Client: An exposed leucine, sitting on a helix among acidic residues, stands out at this site on an acyl carrier protein from the Terrabacteria group.

The target sequence is MENKKIMVGEVIKLISEVCEIPEEKISGKSNLTTDLELESLDIVTLISECEERYHITVPDKDIKTFQTVNDIVEYLNK

The starting antibody Fv is VH: EVQLVESGGGLVQPGGSLRLSCAASGYTISRYALHWVRQAPGKGLEWVGYNLPRIDETNYNEKFKGRFTISSDKSKNTAYLQMNSLRAEDTAVYYCSRQLGKNLLAYWGQGTLVTVSS VL: DIQMTQSPSSLSASVGDRVTITCRASQAISKRLAWYQQKPGKAPKLLIYSASKLQTGVPSRFSGSGSGTDFTLTISSLQPEDFATYYCQEYYNKPPTFGQGTKVEIK

Consultant: Every structure and binding effect here is a computed estimate, untested by experiment. That leucine is L41. Binder residues carry HC or LC for heavy or light chain, numbered sequentially along each; residues without a label are the target's. The starting Fv is our initial working design.

Client: Does HC Y32L with HC R98S leave binding unchanged?

Consultant: No, predicted binding goes down. HC Y32, in CDR-H1, lies against S48, E49 and E52, hydrogen bonding to E52 and the S48 backbone; leucine keeps none of this. HC R98 only grazes E52, and serine loses that. The tyrosine seems the greater loss, but this candidate cannot separate them.

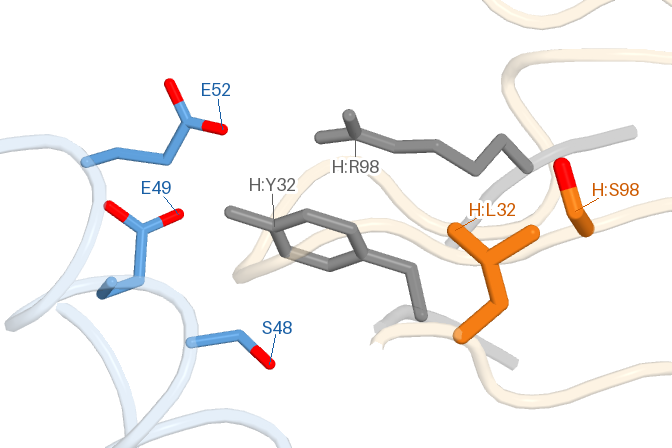
HC Y32L and HC R98S near S48, E49 and E52, with old side chains gray, new ones orange and target residues blue. These views use one predicted model apiece and draw its polar contacts as dashes; the discussion ignores those that don't recur across predictions.

Client: Should HC R31K with HC Q99N be considered a gain-of-binding candidate?

Consultant: Yes, it is predicted to gain binding and becomes the working design. Lysine preserves the E51 salt bridge and backbone hydrogen bond to S48. In CDR-H3, the shorter asparagine turns a glancing contact with T45 into a hydrogen bond, while HC Y32 shifts its hydrogen bonding to E49. Neither mutation can take sole credit.

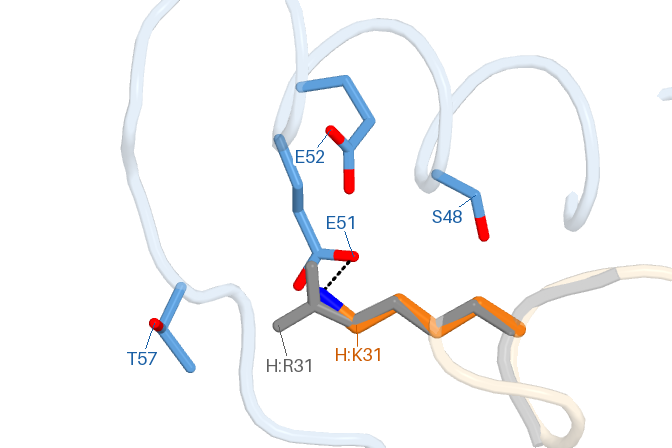
HC R31K with S48, E51 and E52.

Client: Tell me plainly whether LC Y49M helps or harms binding.

Consultant: Neither, really, by prediction. This framework tyrosine only skims E20, and methionine makes no lasting contact, so little seems at stake. The tyrosine stays.

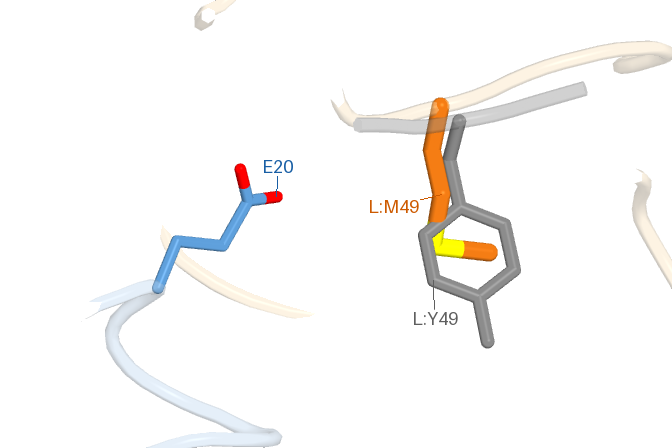
LC Y49M beside E20.

Client: How should HC L104F rank against the working design?

Consultant: About level in predicted binding, so it is not adopted. Both side chains merely brush E20 from CDR-H3. Hydrogen bonds from HC N99 to T45 and LC S50 to E20 disappear, while HC K102 settles against E20, perhaps compensating.

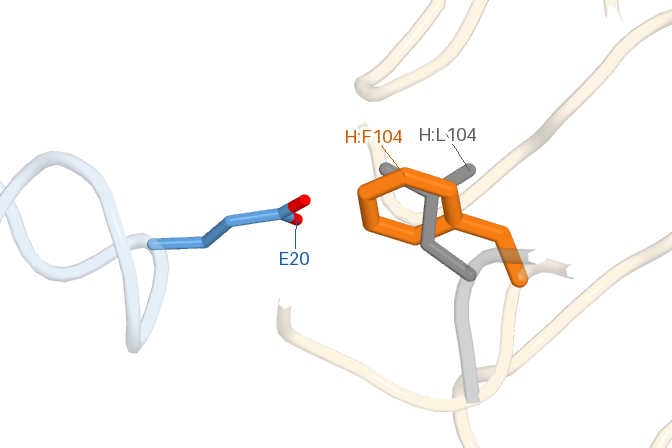
HC L104F beside E20.

Client: Judge LC R32K: does binding drop?

Consultant: Yes, the modeled binding drops. This CDR-L1 arginine hydrogen bonds to the backbone of C19 and E20, which lysine hardly reaches. The charge is unchanged, so arginine's reach and multiple donors probably matter.

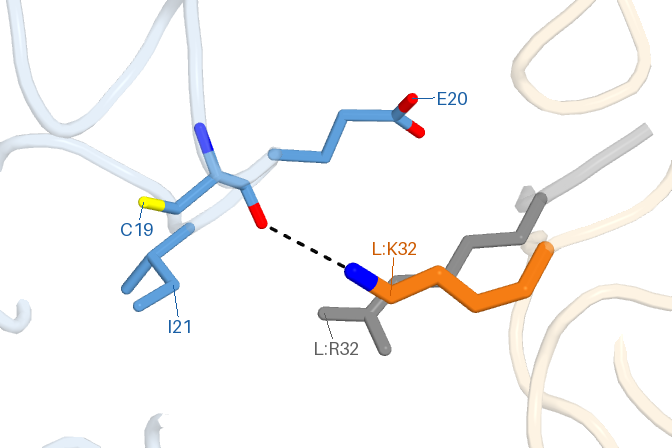
LC R32K with C19, E20 and I21.

Client: Weaker or stronger with HC Y32I and HC R54Y?

Consultant: Much weaker, as predicted. Isoleucine retains contact with S48 but gives up T45 and E49. In CDR-H2, HC R54 forms salt bridges with E51 and D60 and hydrogen bonds to S48 and the V58 backbone. Tyrosine still lies against V44 and I63 and bonds to the D60 backbone, but cannot supply the charge. Either mutation, or both, could be responsible.

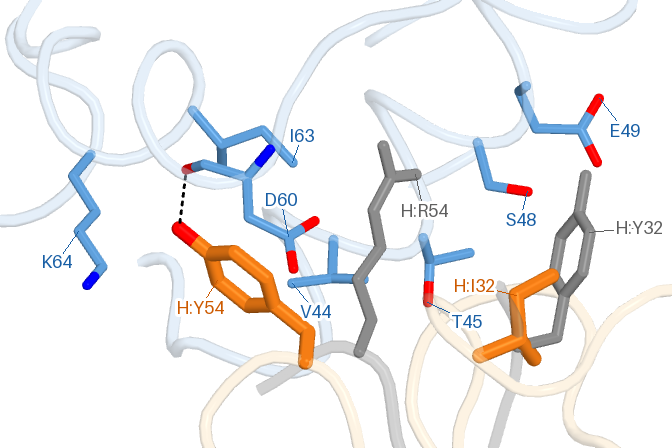
HC R54Y and HC Y32I with V44, T45, S48, E49, D60 and I63.

Client: Does HC L52S leave binding unchanged?

Consultant: No, computed binding falls sharply. This CDR-H2 leucine covers L41 and V44, whereas small, polar serine scarcely meets L41. HC I55 moves onto L41, apparently without replacing the lost hydrophobic cover.

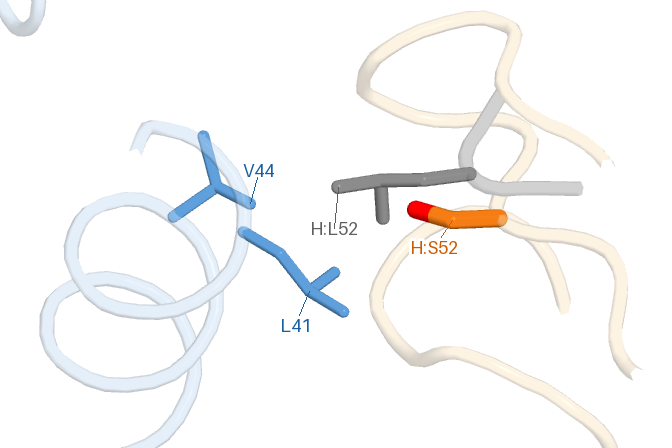
HC L52S with L41 and V44.

Client: Should HC P53Q be considered a gain-of-binding mutation?

Consultant: Yes, it gains predicted binding and joins the working design. Neither residue contacts the target consistently, and HC K102 even loses some packing, so contacts do not explain the gain. Removing proline might let CDR-H2 settle differently.

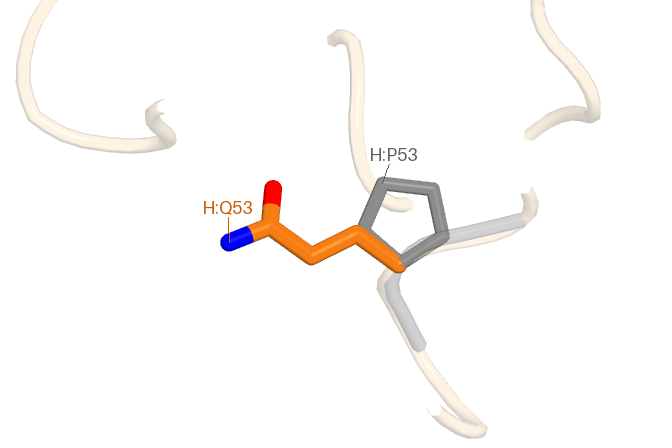
HC P53Q, with no target residue close enough to draw.

Client: Plainly, does HC Y32E with HC K102R help or harm?

Consultant: It harms predicted binding severely. Glutamate loses all the tyrosine's contacts and brings negative charge toward an acidic helix. In CDR-H3, arginine exchanges the lysine's D42 salt bridge for a hydrogen bond to the E17 backbone. HC K31 also lets go of S48 and E51. The blame cannot be divided between the mutations.

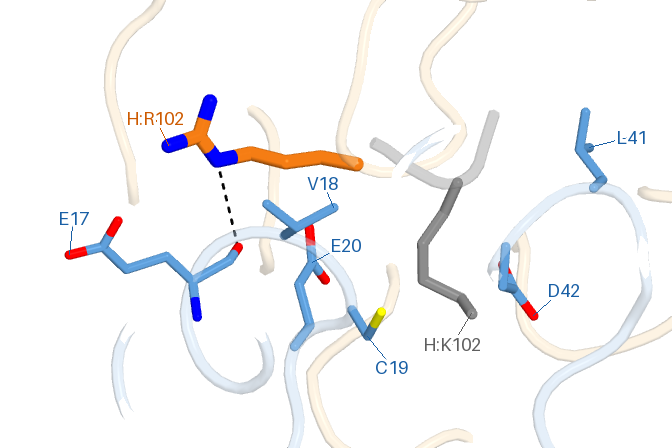
HC K102R with E17, V18, C19, E20 and D42.

Client: Where does LC Y91R rank against the working design?

Consultant: Below it in predicted binding. The CDR-L3 tyrosine both rests against E20 and hydrogen bonds to it. Arginine offers a salt bridge, but that packing goes, as does the bond from LC R32 to the E20 backbone. Complementary charge alone seems insufficient here.

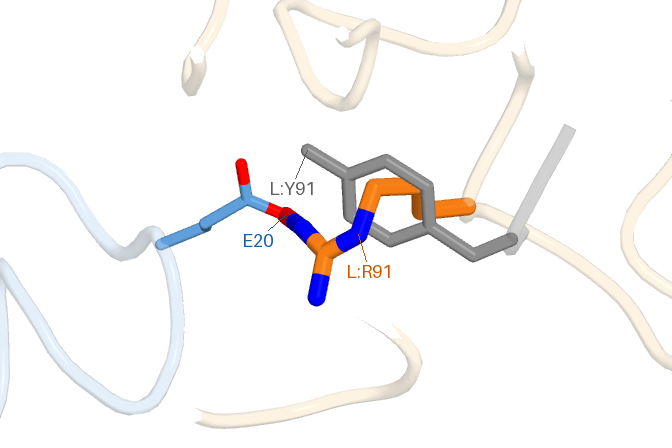
LC Y91R beside E20.

Client: Judge HC I55V with HC E57A: does binding drop?

Consultant: Yes, it is expected to drop. Valine keeps V44 but falls short of S40, and alanine cannot make the glutamate's hydrogen bond to S40. Both CDR-H2 mutations withdraw from that serine, so either could account for it.

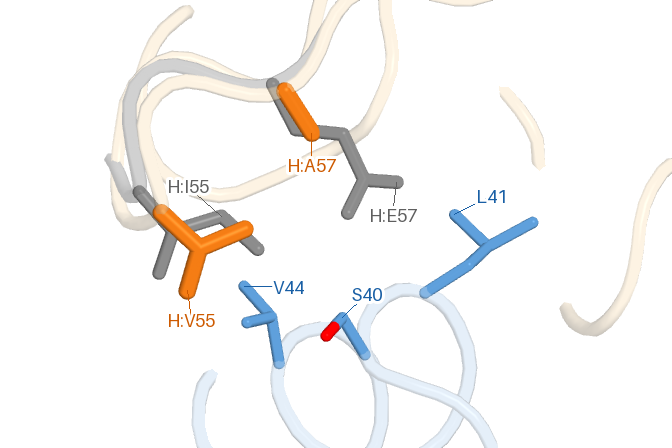
HC I55V and HC E57A with S40, L41 and V44.

Client: Weaker or stronger with HC Y50I?

Consultant: Weaker, by prediction. The CDR-H2 tyrosine lies against L41, which isoleucine only grazes, and hydrogen bonds to S40 and T45 vanish elsewhere. Being hydrophobic is apparently not enough without the ring's reach.

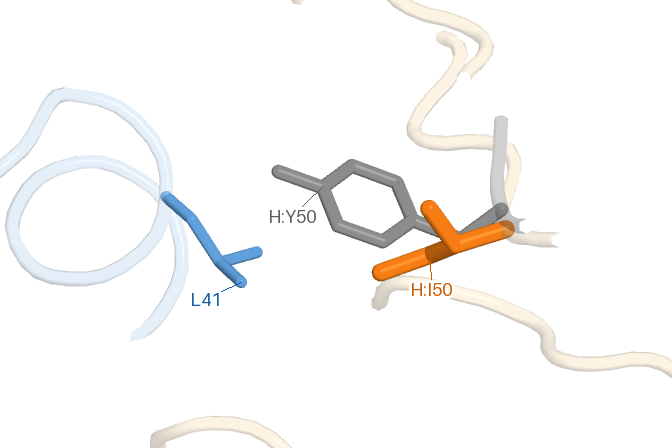
HC Y50I beside L41.

Client: Does LC Y91Q leave binding unchanged?

Consultant: No, predicted binding goes far down. Glutamine keeps a hydrogen bond to E20 but loses the packing, and LC R32 again releases the E20 backbone. Together with the arginine result, this suggests the ring itself matters, perhaps by organizing its neighbors.

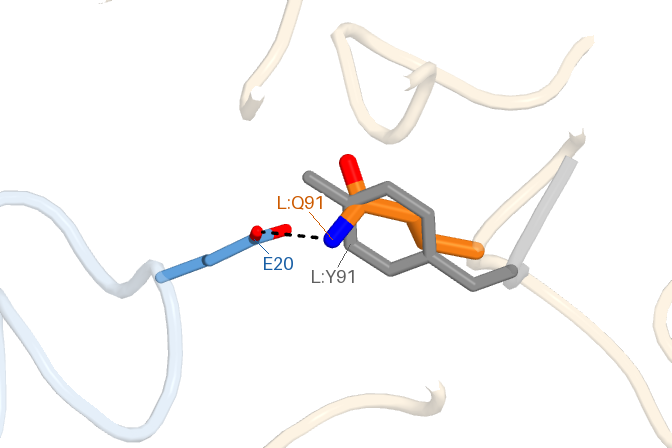
LC Y91Q beside E20.

Client: Should HC R54D be considered a gain-of-binding mutation?

Consultant: No, it is predicted to lose binding heavily. Aspartate forfeits both salt bridges, the hydrogen bonds to S48 and V58, and contact with V44 and I63. It also places negative charge beside D60, likely turning attraction into repulsion.

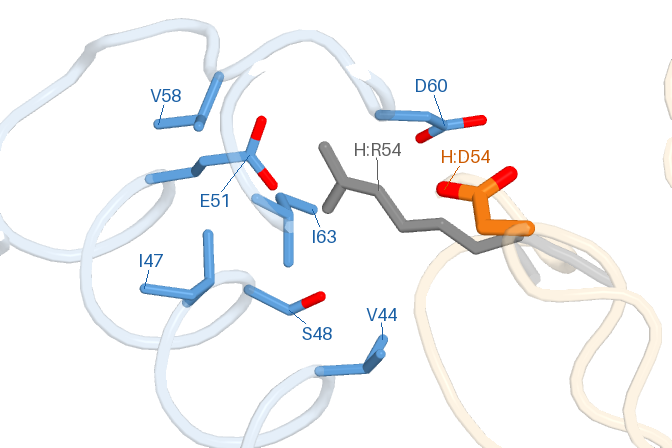
HC R54D with V44, S48, E51, V58, D60 and I63.

Client: Tell me plainly whether HC G101Y helps or harms.

Consultant: It helps predicted binding and enters the working design. The CDR-H3 glycine only skirts V18 and T45. Tyrosine lies against E17 and V18 and hydrogen bonds to E17 and R53, apparently filling unused space with both a ring and a polar tip.

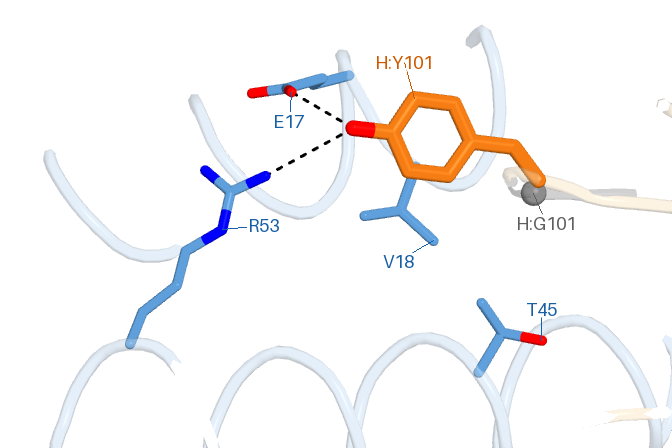
HC G101Y with E17, V18, T45 and R53.

Client: Which design is best overall?

Consultant: The one carrying HC R31K, HC P53Q, HC Q99N and HC G101Y. Its predicted binding is far better than the start's, and its modeled interface is confident.

Its sequence is VH: EVQLVESGGGLVQPGGSLRLSCAASGYTISKYALHWVRQAPGKGLEWVGYNLQRIDETNYNEKFKGRFTISSDKSKNTAYLQMNSLRAEDTAVYYCSRNLYKNLLAYWGQGTLVTVSS VL: DIQMTQSPSSLSASVGDRVTITCRASQAISKRLAWYQQKPGKAPKLLIYSASKLQTGVPSRFSGSGSGTDFTLTISSLQPEDFATYYCQEYYNKPPTFGQGTKVEIK

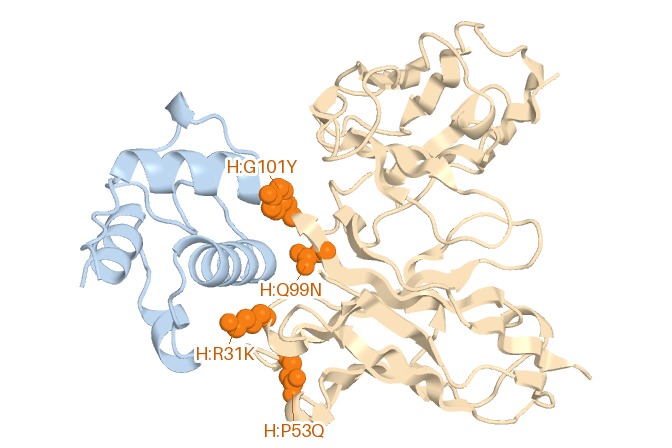
The final complex, with the target pale blue, the binder pale orange and side chains differing from the start as orange spheres.

Client: What does this target want from a binder?

Consultant: The predictions favor hydrophobic cover for L41 and V44, from HC Y50 and HC L52, surrounded by well-placed positive charges: HC R54 for E51 and D60, and LC R32 for E20. Tyrosines that both pack and hydrogen bond suit LC 91 at E20, HC 101 at E17, V18 and R53, and probably HC 32 along T45 to E49.

With less certainty about each residue's share, they favor HC K31 at E51, HC K102 at D42, HC N99 at T45, and HC I55 and HC E57 at S40. Glutamine beats proline at HC 53 without direct contact.

Avoid acidic side chains facing the acidic patches, smaller residues over L41, and trading a well-seated ring or arginine for something that preserves only its charge or a hydrogen bond.